# A nanobody against an Acidobacteriota cyclase family protein

The target was a cyclase family protein from an Acidobacteriota bacterium.

Target sequence: MPRSLLLSGIGEERAVFPFHCYAVGMIRRIDLDHGQRDDSSDTSAPLYSLPIIVLASVGPMRHEVNVPFHDSQVKGKAVLIQTGWDVRWGTEAYWEPGPFLSDELIFRLVRSGVGVVGVDFWITGKRQTDLIPGGKIPIVENLGDLSTLPRWGSIFHVMPLQSGVRAYVEITS

Starting nanobody, numbered sequentially along the chain: DVQLVESGGGLVQPGGSLRLSCAASESIASFAAMAWYRQGPGEQRELVAVINSDGSAEYADSVKGRFTISRDNAKNMVYLLMSNLRPEDTAVYYCNRGVRTPWGQGTQVTVSS

Here is the predicted structure of the unmutated complex.
């Protein structure tokens, strides 16, 4: 008879039993970096681990991003801006002028206490998912798959790589 | 995972028309955009047309005015209506959303006299 693990359930007491059952596998990961990472082993701590809010851009695609939100929604969050530009990834069309962040939007996000911004388009012309240093807010560009994410609550992780970053969302059920 | 299956390709004469279909294994209603791509022999894959969630569309210059992309969210289908086909439209055509969704096998379109 295979031995099931014993449960020790009486807290500080010696024995309650008799089996340990753990709920594992409730965490699912959605990678957002188009699979372009260097596969070198990396155990570095995340640069960011923040709860998400996904904001869908409205209006014309090749214009400044327009996302409706209340300022309180974004404090301390990873704000992921979904435009749909990422369908162009893997073709030269991706690098055409597309959505962009206006100074006014950036200032509003900074004032509202945003922790990190992620976008599904390019800002600096890099061919990989990357973290843009400088300015008032860190921005992760060249994300994909934002449409498959929950709109809020899950955790966005940004991990350093030799070139660029790995970005993913960790989902709990 | 979302699976995408392309169909509707074939052999057609210059000036002819074809309608390509892309069937998705699950709802596409939440996708911000879907697209058609093509790849000719020895060429890189190129974007042909994009259909956004609001129904607006964008086209590569080489197909503008000849191709029409559409989506039917209720049927989980994306279509590409190709008119006035030219030999340079010969390629394998793929649909996708440009992310980590696996590419399907595509559907061959051959335009020749």
């Amino acid at each position: 008879m295979p031995r099931s693990l014993l449960l020790s359930g009486i807290g500080e007491e010696r024995a309650v039993f008799p089996f340990h059952c753990y709920a594992v596998g409730m965490i699912r990961r959605i990678d957002l970096d188009h699979g372009q990472r260097d596969d070198s082993s990396d155990t570095s701590a995340p640069l960011y681990s923040l709860p998400i809010i996904v904001l869908a851009s409205v209006g014309p695609m090749r214009h400044e991003v327009n996302v409706p939100f209340h300022d309180s929604q974004v404090k301390g969050k990873a704000v992921l801006i979904q435009t749909g530009w990422d369908v162009r990834w893997g073709t030269e069309a991706y690098w055409e002028p597309g959505p962009f962040l206006s100074d006014e939007l950036i200032f509003r996000l900074v004032r509202s206490g945003v922790g990190v911004v992620g976008v599904d388009f390019w800002i600096t012309g890099k061919r990989q998912t990357d973290l843009i240093p400088g300015g008032k807010i860190p921005i992760v560009e060249n994300l994909g798959d934002l449409s498959t994410l929950p709109r809020w609550g899950s955790i966005f992780h940004v991990m350093p790589l030799q070139s660029g970053v790995r970005a993913y969302v960790e989902i709990t059920s | 995972d979302v699976q995408l299956v392309e169909s509707g390709g074939g052999l057609v004469q210059p000036g002819g028309s074809l309608r390509l279909s892309c069937a998705a294994s699950e709802s596409i209603a939440s996708f911000a955009a879907m697209a058609w791509y093509r790849q000719g022999p020895g060429e890189q894959r190129e974007l042909v047309a994009v259909i956004n969630s609001d129904g607006s569309a964008e086209y590569a210059d080489s197909v503008k005015g000849r191709f029409t992309i559409s989506r039917d969210n209720a049927k989980n289908m994306v279509y590409l209506l190709m008119s006035n086909l030219r030999p340079e439209d010969t390629a394998v055509y793929y649909c996708n959303r440009g992310v980590r969704t696996p590419w399907g096998q595509g559907t061959q379109v051959t335009v020749s006299s």

All structures and binding outcomes here were computed, and none was measured.

## CDR1 and CDR3

The first trial, A33I, enlarged a CDR1 alanine that rested against Gly84 and Val87 of the target. The change seemed to hurt predicted binding badly, so the starting design remained the parent, the best design so far and the basis for the next change. No reliable pose emerged, perhaps because a branched side chain could not fit where a methyl group had sat.

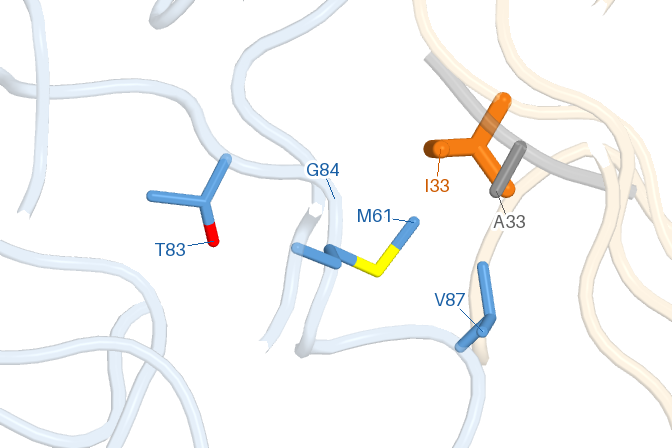
A33I, with the old side chain in gray, the new one in orange, and target Met61, Thr83, Gly84 and Val87 in blue. Here and below, any dashes link polar atoms that lie close in one sampled model; the text goes by what most predictions agree on, which may be fewer bonds.

R97L replaced a CDR3 arginine that formed a salt bridge with target Asp145 and a hydrogen bond to Ser147. With leucine introduced, binding was predicted to weaken sharply. The binder could not be placed with confidence, plausibly because a hydrocarbon side chain offered nothing to either polar partner.

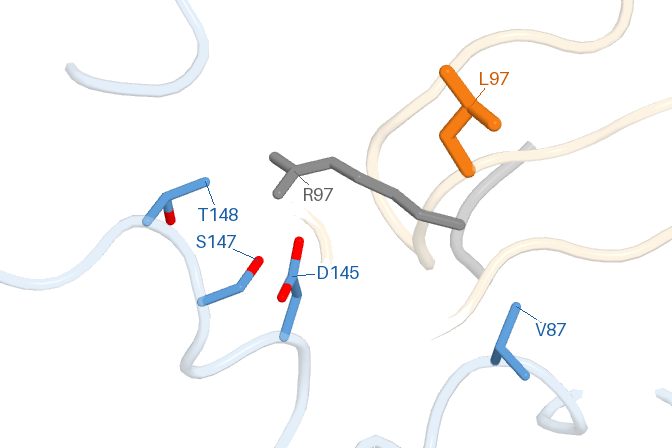
R97L near target Val87, Asp145, Ser147 and Thr148.

Next door, G98K put lysine in place of a glycine that only grazed target Val87. Under this change the modelled interface became far weaker, with no dependable pose. There may have been no room for a side chain, or the loop may have needed glycine's backbone freedom.

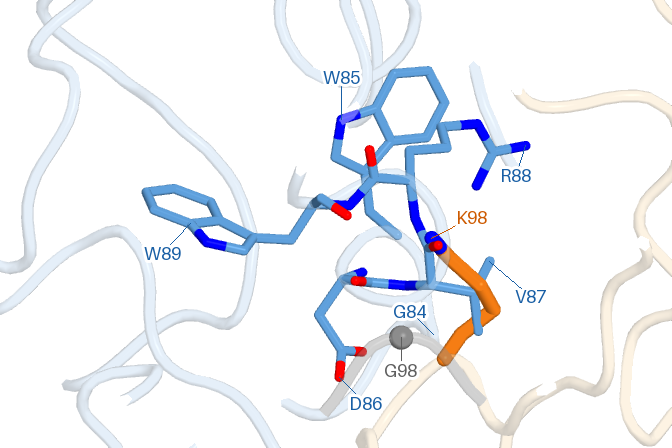
G98K laid onto the parent's pose, beside target Gly84 through Trp89.

R100D reversed the charge of a CDR3 arginine that lay against target Asp31 and formed salt bridges with both Asp31 and Asp33. This appeared very damaging to predicted binding. The pose was uncertain, but repulsion was a likely cause, since the new carboxylate would have faced two others.

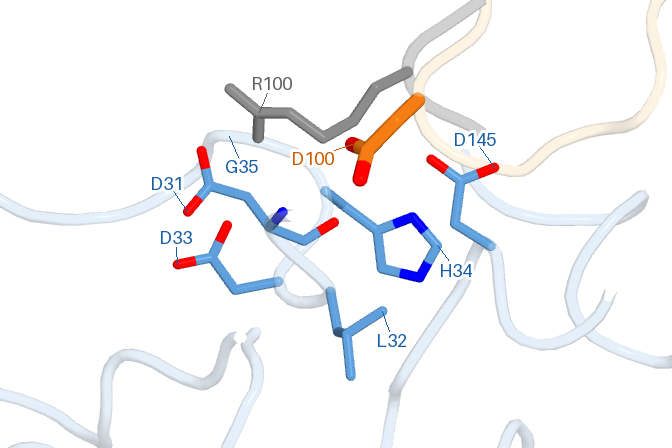
R100D overlaid on the parent's pose, with target Asp31, Asp33, His34 and Asp145.

## Around target Met61, Val87 and Arg88

In CDR2, N52V replaced an asparagine in marginal contact with target Met61. With valine in place, binding was expected to weaken, plainly but less severely than in the preceding trials. Valine did settle against Met61, so the contacts alone did not explain the loss.

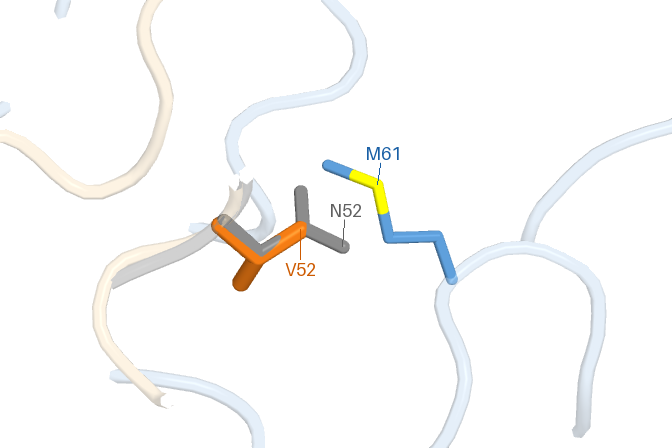
N52V beside target Met61.

G98L returned to the CDR3 glycine at the edge of target Val87. The computed interface became much weaker, and no convincing pose was found. Since a hydrophobic side chain had fared as poorly as a charged one, space or backbone geometry was a likelier constraint than charge.

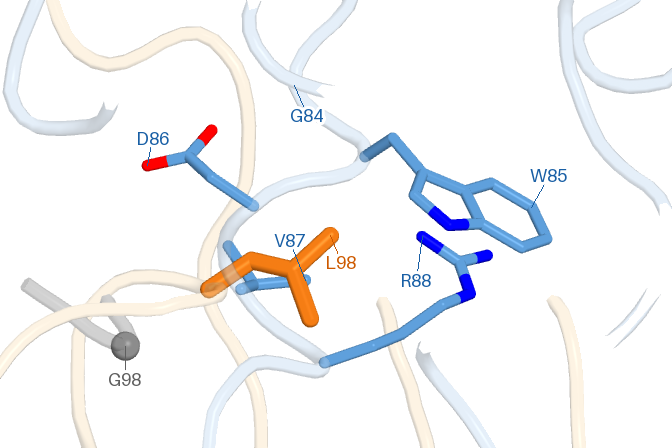
G98L laid onto the parent's pose, beside target Gly84 through Arg88.

E58Q neutralized a CDR2 glutamate that formed salt bridges with target Arg62 and Arg88. It seemed to cost a great deal of predicted binding and left the binder's placement unresolved. Glutamine has nearly the same shape and can still form hydrogen bonds, which pointed to the negative charge as the important feature.

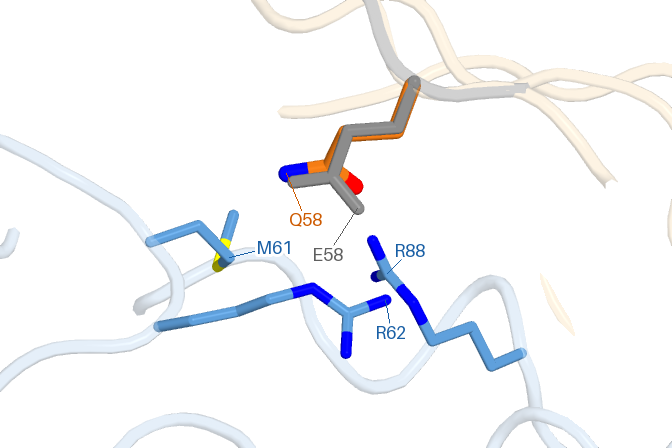
E58Q superimposed on the parent's pose, with target Met61, Arg62 and Arg88.

A35M lengthened a CDR1 alanine that sat against target Val87. Once methionine was introduced, predicted binding fell steeply, and there was no trustworthy pose. Methionine suits a valine chemically, so the trouble was probably its volume in an already snug space.

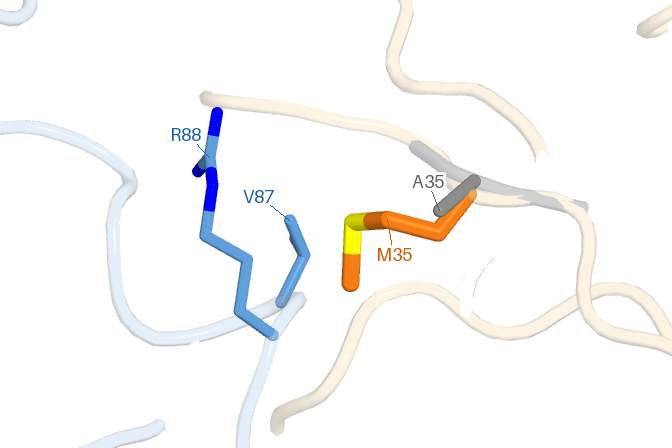
A35M overlaid on the parent's pose, with target Val87 and Arg88.

V50M changed a CDR2 valine that also leaned on target Val87. Under this change the predicted interface became far weaker. The complex had no well-defined arrangement, and the result suggested that this side of Val87 had no space for a longer side chain either.

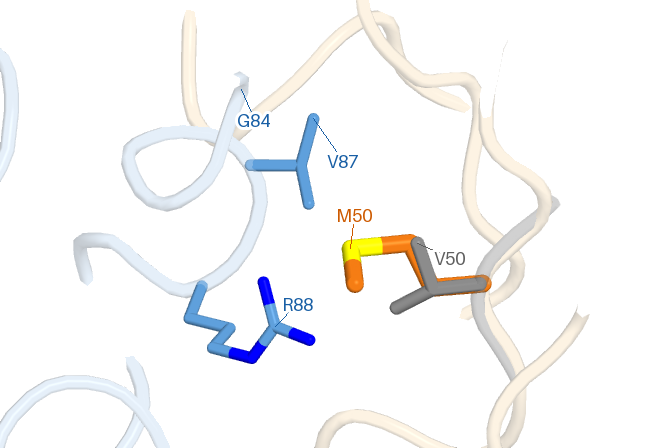
V50M laid onto the parent's pose, with target Gly84, Val87 and Arg88.

## The charged contacts of CDR3 and CDR2

R100L put a neutral, hydrophobic residue in place of the arginine paired with target Asp31 and Asp33. In the prediction it seemed to hurt binding severely, and no firm pose resulted. Repulsion could not account for this variant, so the loss of the salt bridges was the simplest explanation covering both leucine and aspartate.

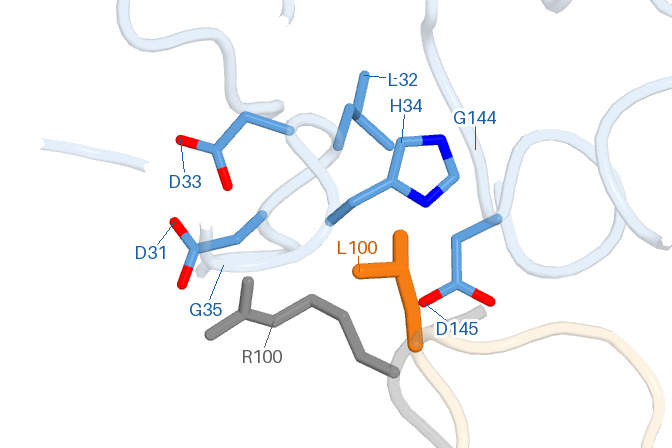
R100L superimposed on the parent's pose, with target Asp31, Asp33, Gly144 and Asp145.

E58T substituted a short polar residue for the glutamate bridging target Arg62 and Arg88. With threonine there, binding was predicted to weaken greatly. The pose was again unreliable, presumably because a hydroxyl supplied neither the charge nor the reach of the carboxylate.

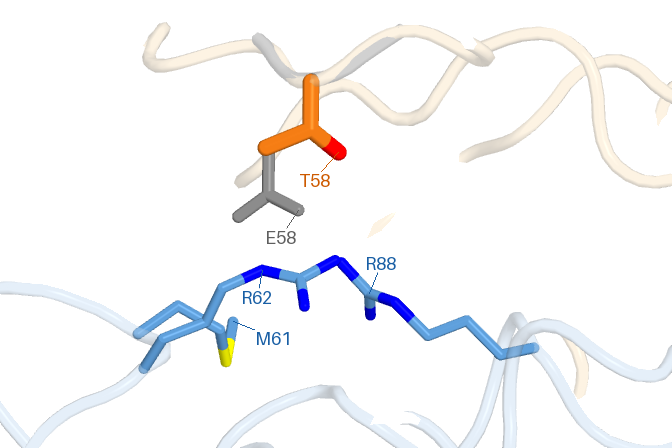
E58T laid onto the parent's pose, near target Met61, Arg62 and Arg88.

E58L offered the same two target arginines a leucine instead of glutamate. The modelled interface became much weaker, without a credible pose, and the starting design was still the parent. An amide, an alcohol and a hydrocarbon had now fared alike here, consistent with a need for negative charge.

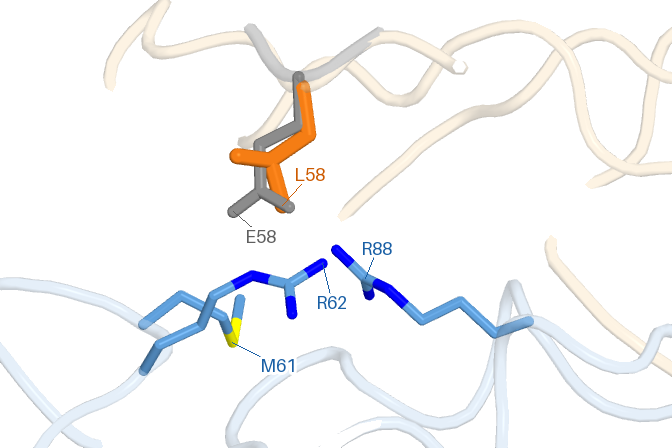
E58L overlaid on the parent's pose, near target Met61, Arg62 and Arg88.

## CDR3 beside target Asp86 and Asp145

V99P replaced a CDR3 valine that only brushed target Asp86, Gly144 and Asp145. The change seemed to help predicted binding, and this variant became the parent. Proline nestled against all three residues and also reached target His34 and Trp89, while the backbone of binder Arg100 gained a hydrogen bond to Asp145. The ring probably both fitted the surface and held the loop in a suitable conformation.

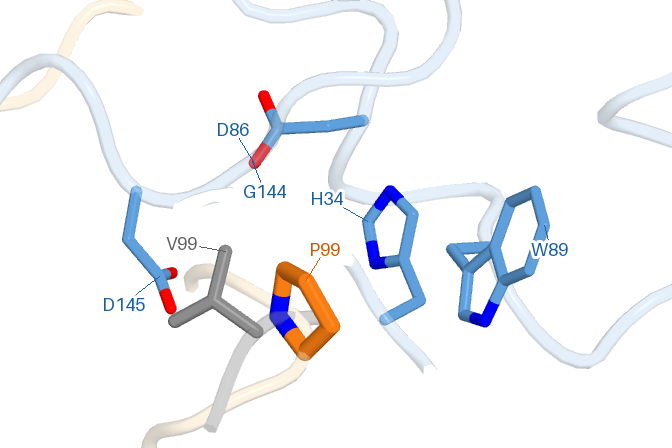
V99P among target His34, Asp86, Trp89, Gly144 and Asp145.

P99R then exchanged that proline, with its contacts to target His34, Asp86, Trp89, Gly144 and Asp145, for arginine. With this change, binding was expected to fall far below that of the new parent, so proline stayed. No pose could be assigned with confidence. Despite the nearby aspartates, the site apparently favored a compact shape over a long, positively charged side chain.

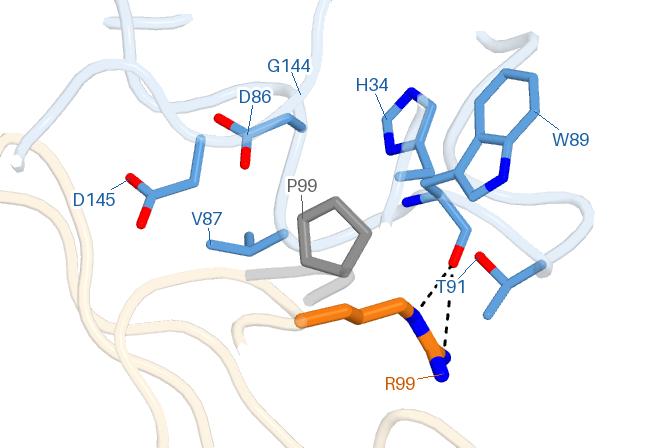
P99R with target His34, Asp86, Val87, Trp89, Thr91, Gly144 and Asp145.

## CDR1 and CDR2 near target Gln82 and Gly84

S30W put tryptophan at a CDR1 serine that lightly touched target Gln82 and Ser147. Under this change the computed interface became far weaker. The tryptophan found no consistent partner and the binder shifted, separating its Ala32 from target Gln82, its Ala33 from Val87 and its framework Leu47 from Ala93. Bulk at the rim seemed to have disturbed packing well beyond the changed position.

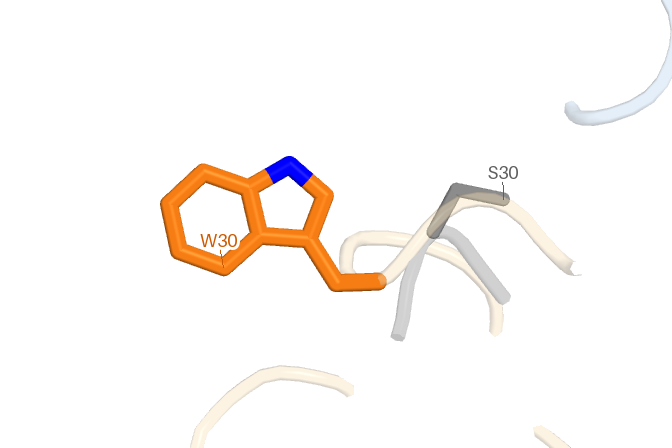
S30W, with no target residue close enough to be drawn.

N52Y placed tyrosine at the CDR2 asparagine that skimmed target Met61. It appeared to improve predicted binding and joined V99P in the parent. Tyrosine lay against target Arg62 and Gly84 and formed a hydrogen bond with Arg88. Its reach, flat ring and hydroxyl probably let it engage a partly polar surface that neither asparagine nor valine could span.

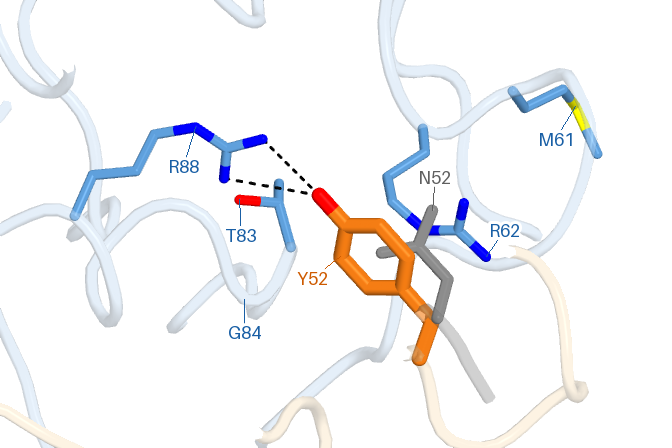
N52Y among target Met61, Arg62, Thr83, Gly84 and Arg88.

On that parent, A33L replaced the CDR1 alanine seated against target Gly84 and Val87. With leucine introduced, binding was predicted to weaken drastically, and alanine was kept. No secure pose was obtained. Leucine and isoleucine branch at different points, so their shared outcome suggested that size was the problem.

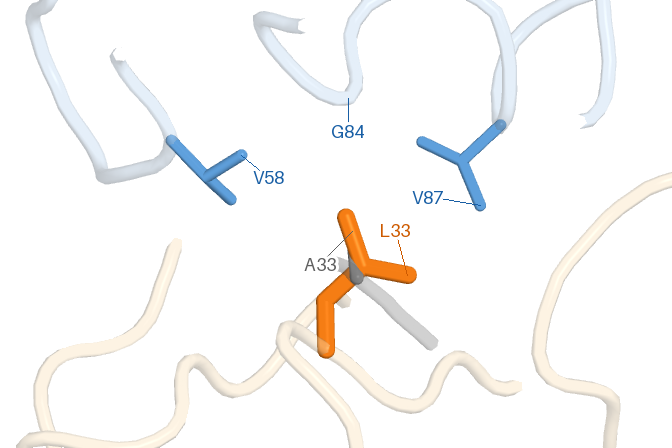
A33L near target Val58, Gly84 and Val87.

## The whole interface

The best design was V99P/N52Y, which had a confidently modelled interface and was predicted to bind far better than the starting nanobody.

Final sequence: DVQLVESGGGLVQPGGSLRLSCAASESIASFAAMAWYRQGPGEQRELVAVIYSDGSAEYADSVKGRFTISRDNAKNMVYLLMSNLRPEDTAVYYCNRGPRTPWGQGTQVTVSS

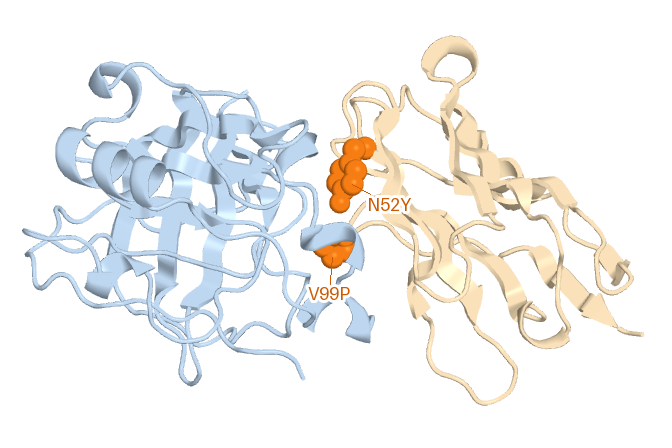
The final complex, with the target in pale blue, the binder in pale orange and the side chains changed by V99P/N52Y as orange spheres.

The predictions favored a close fit around target Val87, supplied by the binder's small hydrophobic Ala33, Ala35 and Val50. Two framework residues, neither of them varied, completed this patch: Tyr37 formed a hydrogen bond to the Val87 backbone, and Leu47 rested on target Arg88 and Ala93.

Around that patch they favored complementary charges, with arginine at binder position 100 for target Asp31 and Asp33, and glutamate at 58 for Arg88. In the final model, target Arg62 was engaged by binder Tyr52, Asp54 and Ser56 rather than Glu58. Arginine was also strongly preferred to leucine at binder position 97, although its initial contacts were not among those of the final interface.

The predicted gains came at two positions that had made only glancing contact, with a compact, rigid proline at 99 and a hydrogen-bonding aromatic, tyrosine, at 52. Light contact did not always mean spare room, however, as binder Gly98 and Ser30 suggested. The predictions argued against adding bulk at those two positions, crowding target Val87, or removing the binder's charges at 58, 97 and 100.